The target is a type II toxin-antitoxin system RelE family toxin from Acetobacter.

Target sequence: MNLEKTYTLSFLDISAREFNKLDSQIKLQFLAKLEEILKDPYNAPRLRGGLKNCFKIKLRSAGYRLVYKVNETEIEVLVVAVGKRNNDDIYNTAKKRI

Starting nanobody, numbered sequentially: QVKLEESGGGLVQAGRSLRLSCAASEHTFDTFAVGWFRQAPGKERESVAVIGAYGLKTSYADSVKGRFTISRDNAKKTLYLQMNSLKPEDTAVYYCAASRRIFSRDASWGQGTQVTVSS

This is the structural model for those sequences.
């Protein structure tokens, strides 16, 4: 068996609720991107300004964004926040959740 | 807190198979990583197999690779462990667990089901 480092997808309680409320088509689009990100989580736009080791996924046509944090100790991709593009405060929301 | 209930344990001859089930009482089951752990007498609880949120990533302990298969049915909120080619050293109490994060700190655990493998 060929063993490669693959990260585990995790959620905060609140980001799990946000993700679970998404329409199924939006969920599937995020899950396809997350599946690739779990293989290489640093290959995405890095966030700054107090969002250390955080990255974003945009679904441009659907108008949704997702913020995740990479925890190397746990080999974890942690979904921190999910929301529509018109929610301009998703990055401040993510900061409160760490 | 997720309520978890294991079933399917029992006494089985070496070389035979068992299938464990774990029913979860949680509407957001899909968002949890779920797994099977086991504890033999006098030993620490060890990870057997884990399947990630939405089925993204599956991992196995080296001692069970090729013999055990973990799967999940998110519609039924149920976790399974197919255990083939059982050995006496697989004898343990098997626990299902669910976590959004770290199993050692932030997990809900079932009560356990005994698996005994006789030679």

All structures and effects described here are computational predictions and may differ from real binding.

## Step 1: A53P, I102N

Together, A53P in CDR2 and I102N in CDR3 increased predicted affinity. Proline kept alanine's contacts with target L9 and F11, while asparagine replaced a nonpolar contact with target E74 by a hydrogen bond. Binder R100 lost its backbone bond to target F11 and its contact with A16. A stiffer loop or a polar partner for E74 could explain the gain. This became the baseline.

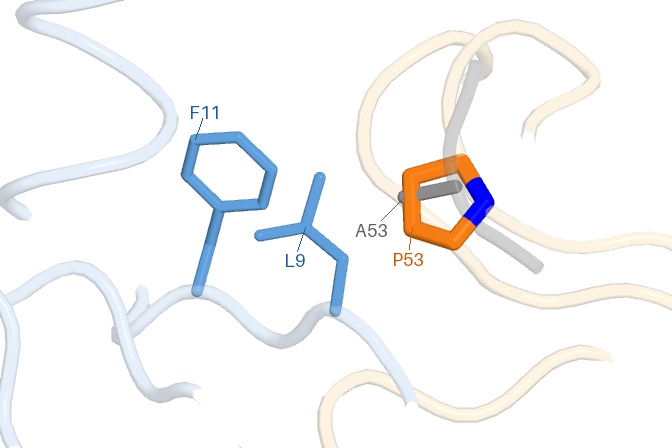
A53P beside target L9 and F11, with the old side chain gray, the new one orange and target residues blue. In every panel, a dashed line is a polar contact in that particular model; the description keeps to bonds found in a majority of the models.

## Step 2: L56I

L56I in CDR2 left predicted affinity essentially unchanged. Leucine had touched target E35 and L38, whereas isoleucine touched L31 and E35. One hydrophobic contact apparently made up for another, and the baseline kept leucine.

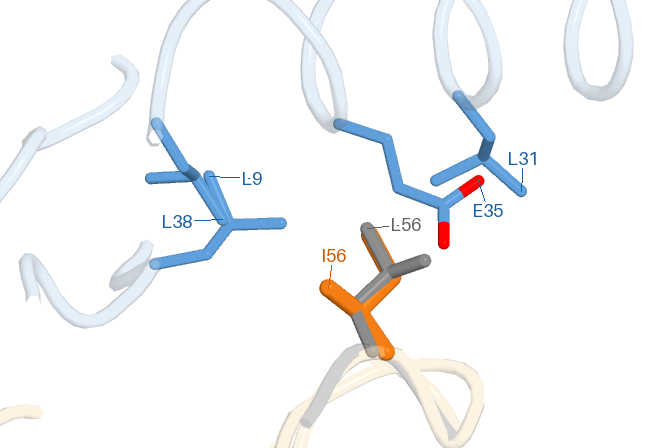
L56I near target L31, E35 and L38.

## Step 3: P53A, Y54A, L56N

With P53A, Y54A and L56N, predicted affinity decreased sharply. The nanobody could not be placed reliably. The original residues had covered target L9, F11, F19, L31 and L38, so smaller or more polar replacements probably removed too much hydrophobic contact at once. The baseline stayed.

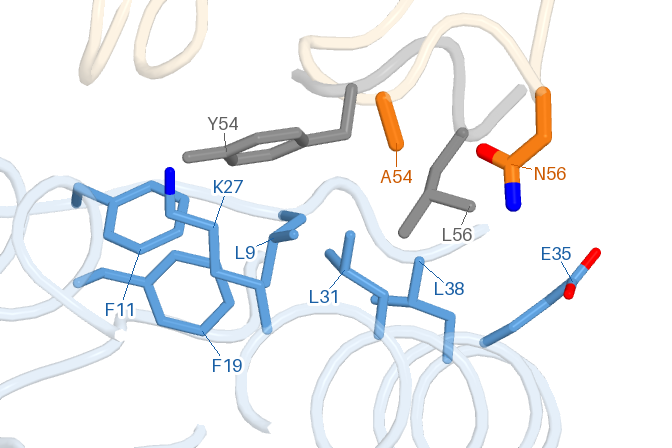
L56N and Y54A, laid onto the earlier pose, near target F19, L31, E35 and L38.

## Step 4: T31V, P53G, Y54F

T31V in CDR1, combined with P53G and Y54F, greatly decreased predicted affinity and was dropped. Valine and phenylalanine preserved their predecessors' contacts, but glycine lost target L9 and F11. Binder R100 gained hydrogen bonds to the target's F11 backbone and lost its salt bridge with D13. The flexible glycine was a plausible cause, though not an isolated one.

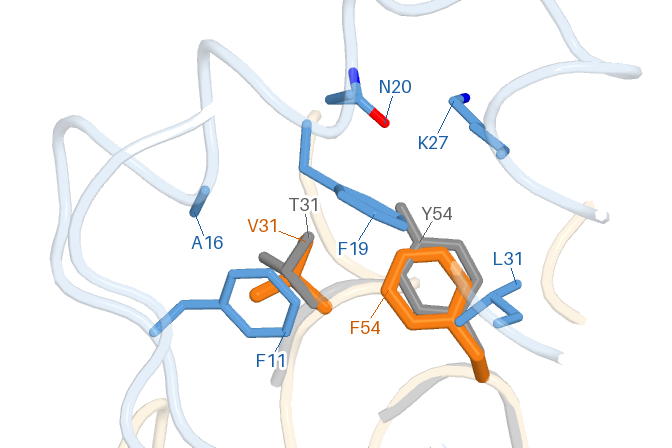
Y54F and T31V near target F11, A16, F19 and L31.

## Step 5: P53F

P53F alone produced a large decrease in predicted affinity. Phenylalanine reached target S10 as well as L9 and F11, but binder T31 and Y54 both lost F11. The ring probably crowded its neighbors, at a cost that new contacts from binder R100 did not offset. Proline was retained.

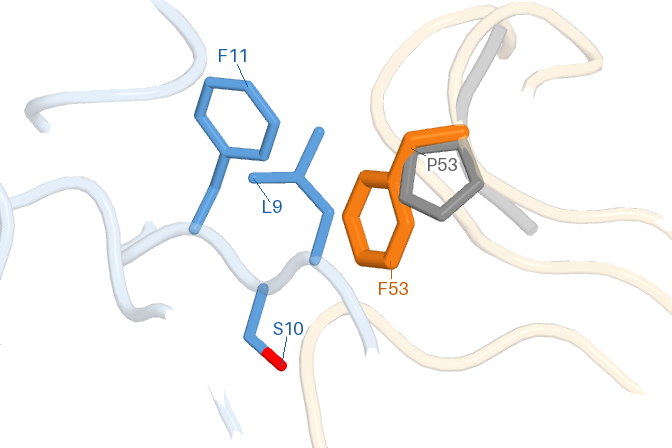
P53F against target L9, S10 and F11.

## Step 6: H27G, K57A, N102F

Predicted affinity decreased steeply with H27G, K57A and N102F, and the nanobody adopted a different pose. Position 57 moved from target T6 to L9, L31 and E35. Glycine lost histidine's faint contact with target N20, and phenylalanine could not replace asparagine's hydrogen bond to target E74. The lost contacts may have helped orient the binder. None of the substitutions was kept.

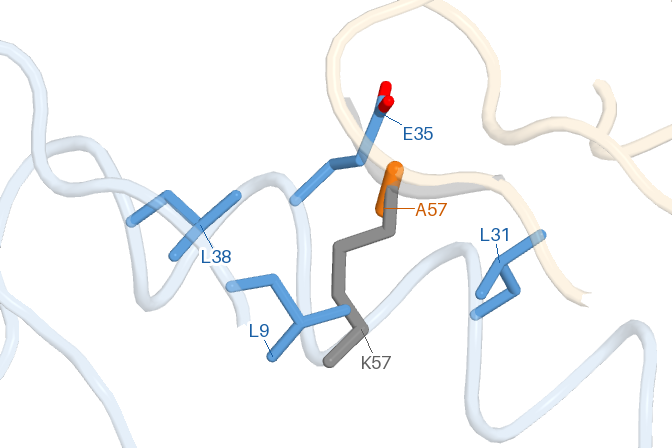
K57A near target L9, L31 and E35, with the old binder laid onto the new pose.

## Step 7: L56K

The single substitution L56K decreased predicted affinity. Lysine formed a salt bridge with target E35 and touched L31, but gave up L38, while binder N102 lost its bond to target E74. An exposed charge pair was apparently worth less than the contacts it displaced, so leucine stayed.

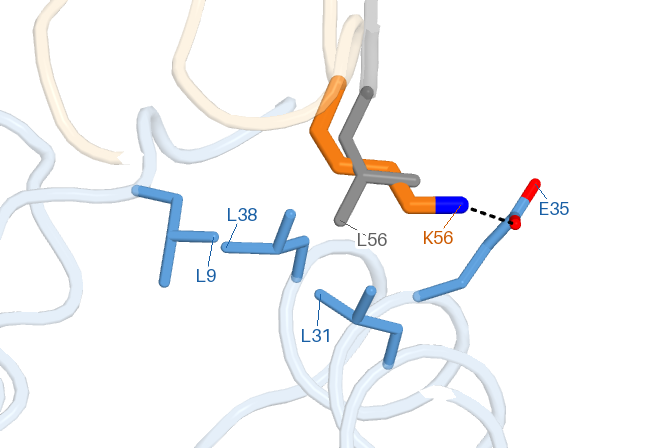
L56K near target L31, E35 and L38.

## Step 8: T31L, L56Y, R101Y

Combining T31L and L56Y with R101Y in CDR3 greatly decreased predicted affinity. No dependable pose emerged. Tyrosine could not reproduce arginine's salt bridge with target E76, and the larger residues at 31 and 56 may have crowded the interface. The baseline was unchanged.

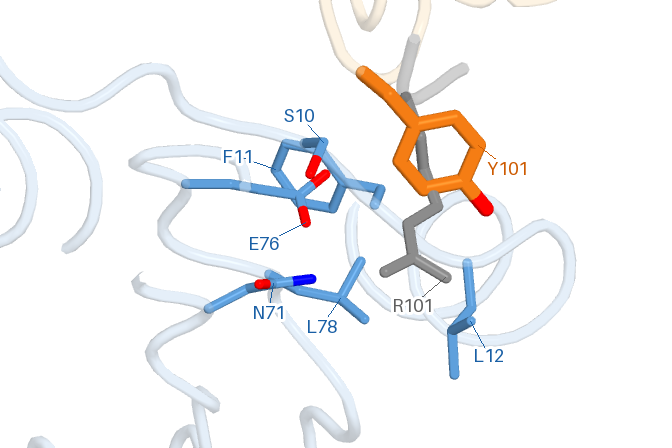
R101Y near target E76 and L78.

## Step 9: T31S, R100L, R101K

T31S, R100L and R101K also brought a large decrease in predicted affinity and were discarded. The binding position was uncertain, leaving only chemistry as a guide. Leucine removed the charge that had paired with target D13, serine offered less surface to target F11 and A16, and lysine kept arginine's charge with a shorter reach.

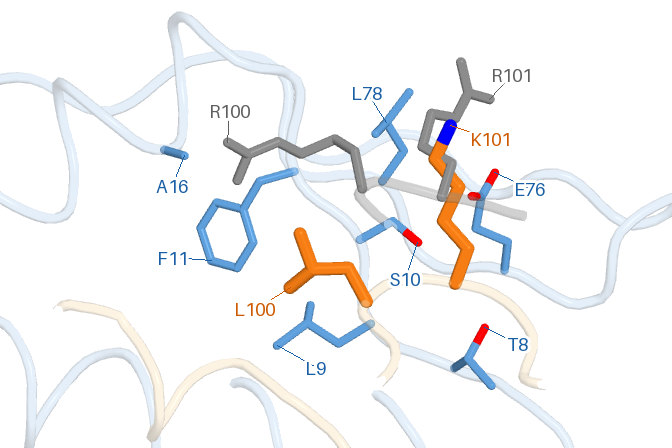
R101K and R100L near target F11, A16, E76 and L78.

## Step 10: T28I, L56K, R101S

For T28I, L56K and R101S, predicted affinity decreased markedly. Isoleucine extended the contact with target N20 to A16 and R17, and lysine again paired with target E35. Serine lost arginine's salt bridge with target E76 and its contact with L78, probably adding to the penalty already seen for L56K. The baseline stood.

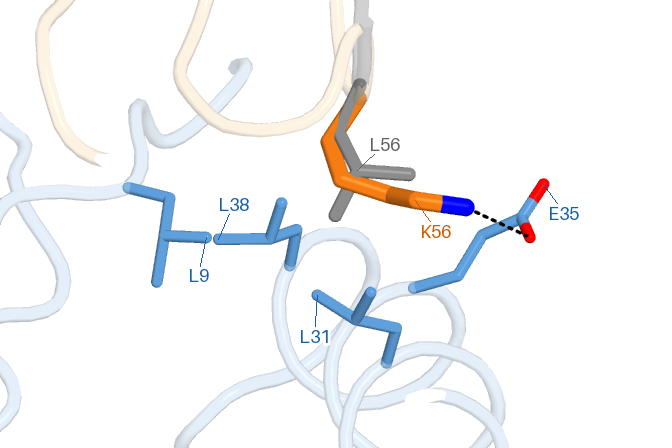
L56K beside target L31, E35 and L38.

## Step 11: P53M, R101H

Pairing P53M with R101H decreased predicted affinity substantially, and neither was kept. The complex could not be modelled with confidence. Methionine may have been too large beside target L9 and F11, and histidine too short and weakly charged for target E76.

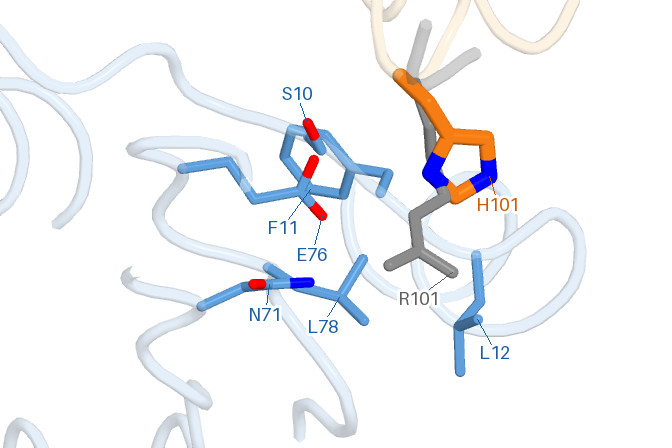
R101H near target E76 and L78.

## Step 12: T28I, R101V

A large decrease in predicted affinity followed T28I with R101V. Isoleucine touched target N20 just as threonine had, whereas valine only grazed target S10, F11 and E76. That pointed to arginine's lost salt bridge and L78 contact as the likelier cause. The baseline remained.

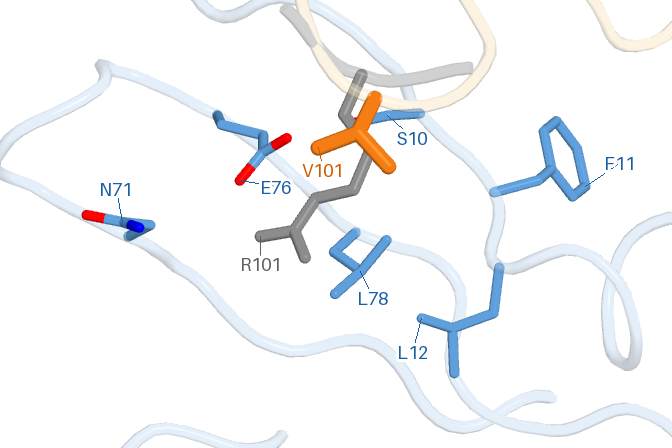
R101V near target S10, F11, E76 and L78.

## Step 13: T31V, R101W

T31V with R101W sharply decreased predicted affinity and was set aside. No trustworthy pose was found. Valine at 31 had preserved threonine's contacts in step 4, so suspicion fell on tryptophan, which offered bulk but no charge to target E76.

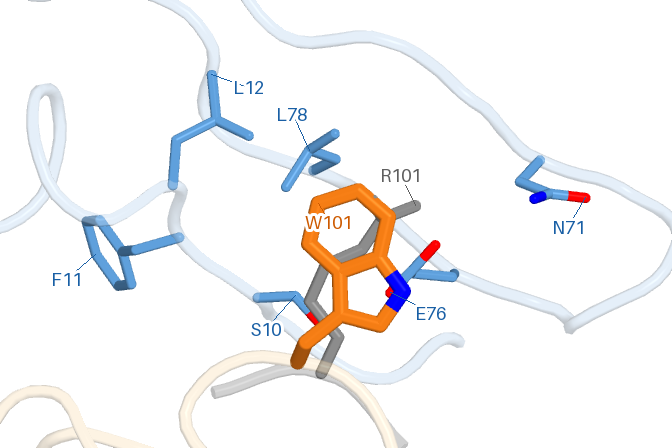
R101W near target E76 and L78.

## Step 14: A33N

Predicted affinity increased with A33N in CDR1. Alanine had made no lasting contact, but asparagine hydrogen-bonded to the backbone of target L9, in a strand. Satisfying a backbone group there apparently outweighed binder Y54's loss of contact with target F11. This became the baseline.

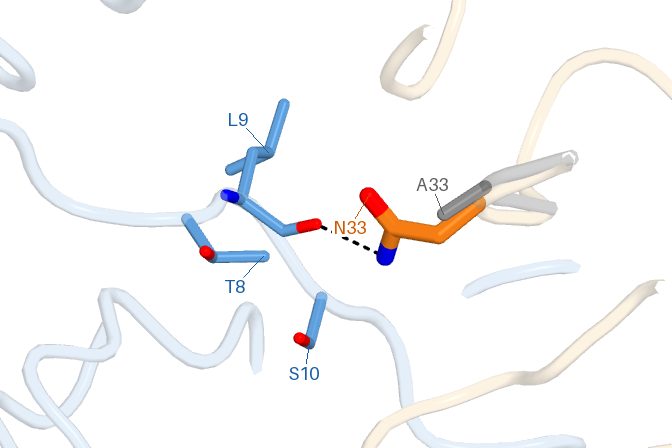
A33N beside target T8, L9 and S10.

## Step 15: Y54F, R100H

Y54F and R100H together made little difference to predicted affinity. Phenylalanine kept target F19 and L31, suggesting that the tyrosine hydroxyl was dispensable. Histidine traded arginine's salt bridge with target D13 and backbone bond to S10 for a hydrogen bond to D13 and packing against F11 and A16. The baseline did not change.

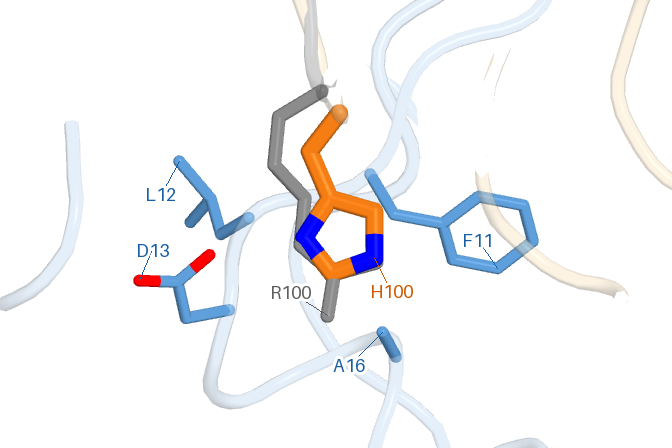
R100H near target F11, D13 and A16.

## Step 16: Y54F, R100H, F103N

Y54F and R100H, now joined by F103N, increased predicted affinity, and all three entered the baseline. Only F103N distinguished this design from step 15, yet asparagine merely brushed target E74, where phenylalanine had made no stable contact. Its effect seemed indirect, perhaps through a resettling of CDR3. Binder N102 gained hydrogen bonds to target T8, S10 and the E74 backbone, and H100 added a backbone bond to target F11.

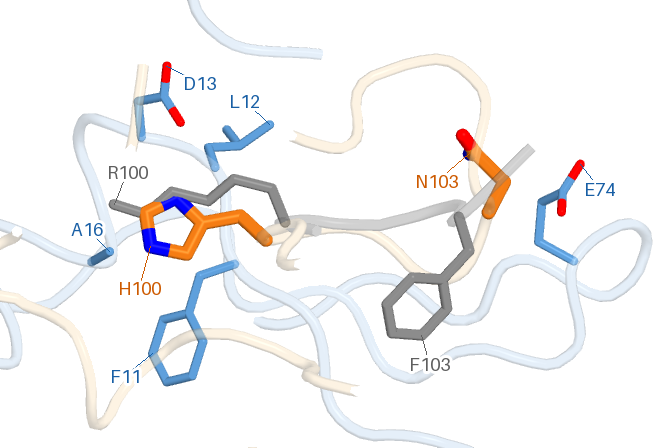
R100H and F103N near target F11, D13, A16 and E74.

## Step 17: T28P, F54G, N103I

With T28P, F54G and N103I, predicted affinity held about level. Proline kept target N20, but glycine lost target F19 and only grazed L31. Isoleucine made no lasting contact, and binder N102 lost its new hydrogen bonds. Gains elsewhere may have compensated: binder D30 formed a salt bridge with target K27, and binder T31 touched target F19 and hydrogen-bonded to N20. The baseline was kept.

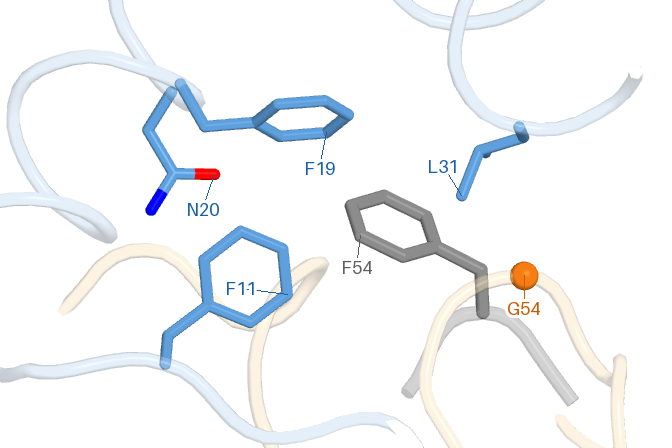
F54G near target F19 and L31.

## Overall design

The best design came from step 16 and carried A33N, A53P, Y54F, R100H, I102N and F103N. Its predicted affinity was far above that of the start, and its interface was modelled with confidence.

Final sequence: QVKLEESGGGLVQAGRSLRLSCAASEHTFDTFNVGWFRQAPGKERESVAVIGPFGLKTSYADSVKGRFTISRDNAKKTLYLQMNSLKPEDTAVYYCAASHRNNSRDASWGQGTQVTVSS

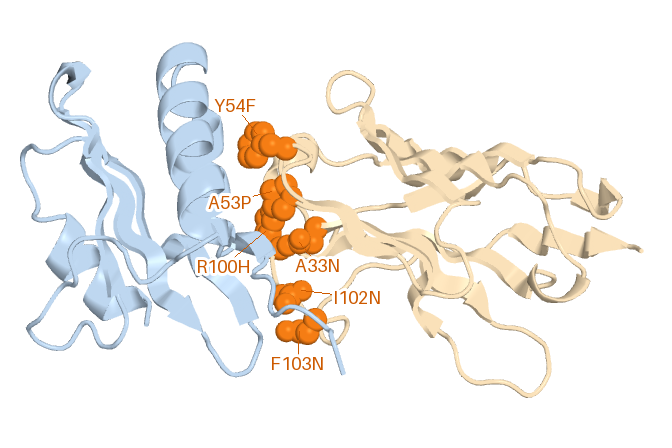
The final complex, with the target pale blue, the binder pale orange and side chains differing from the start as orange spheres.

## What the target wants

Against the target's hydrophobic patch, the predictions favored a compact proline at binder position 53 on L9 and F11, and an aliphatic residue at 56 near E35. Threonine at 31 covered target F11 and A16. An aromatic ring at 54 suited target F19 and L31, although glycine was tolerated when other contacts formed.

Along the target's strands, they favored hydrogen bonding: asparagine at binder position 33 for the L9 backbone, and at 102 for T8, S10 and E74, apparently supported by asparagine at 103. Either histidine or arginine at 100 served target D13. Arginine at 101, paired with target E76 and lying against L78, looked especially important. Every design replacing it fared far worse, though each carried other substitutions too.

The predictions argued against bulk or glycine at 53, lysine at 56, loss of R101, and stripping several hydrophobic contacts from CDR2 at once.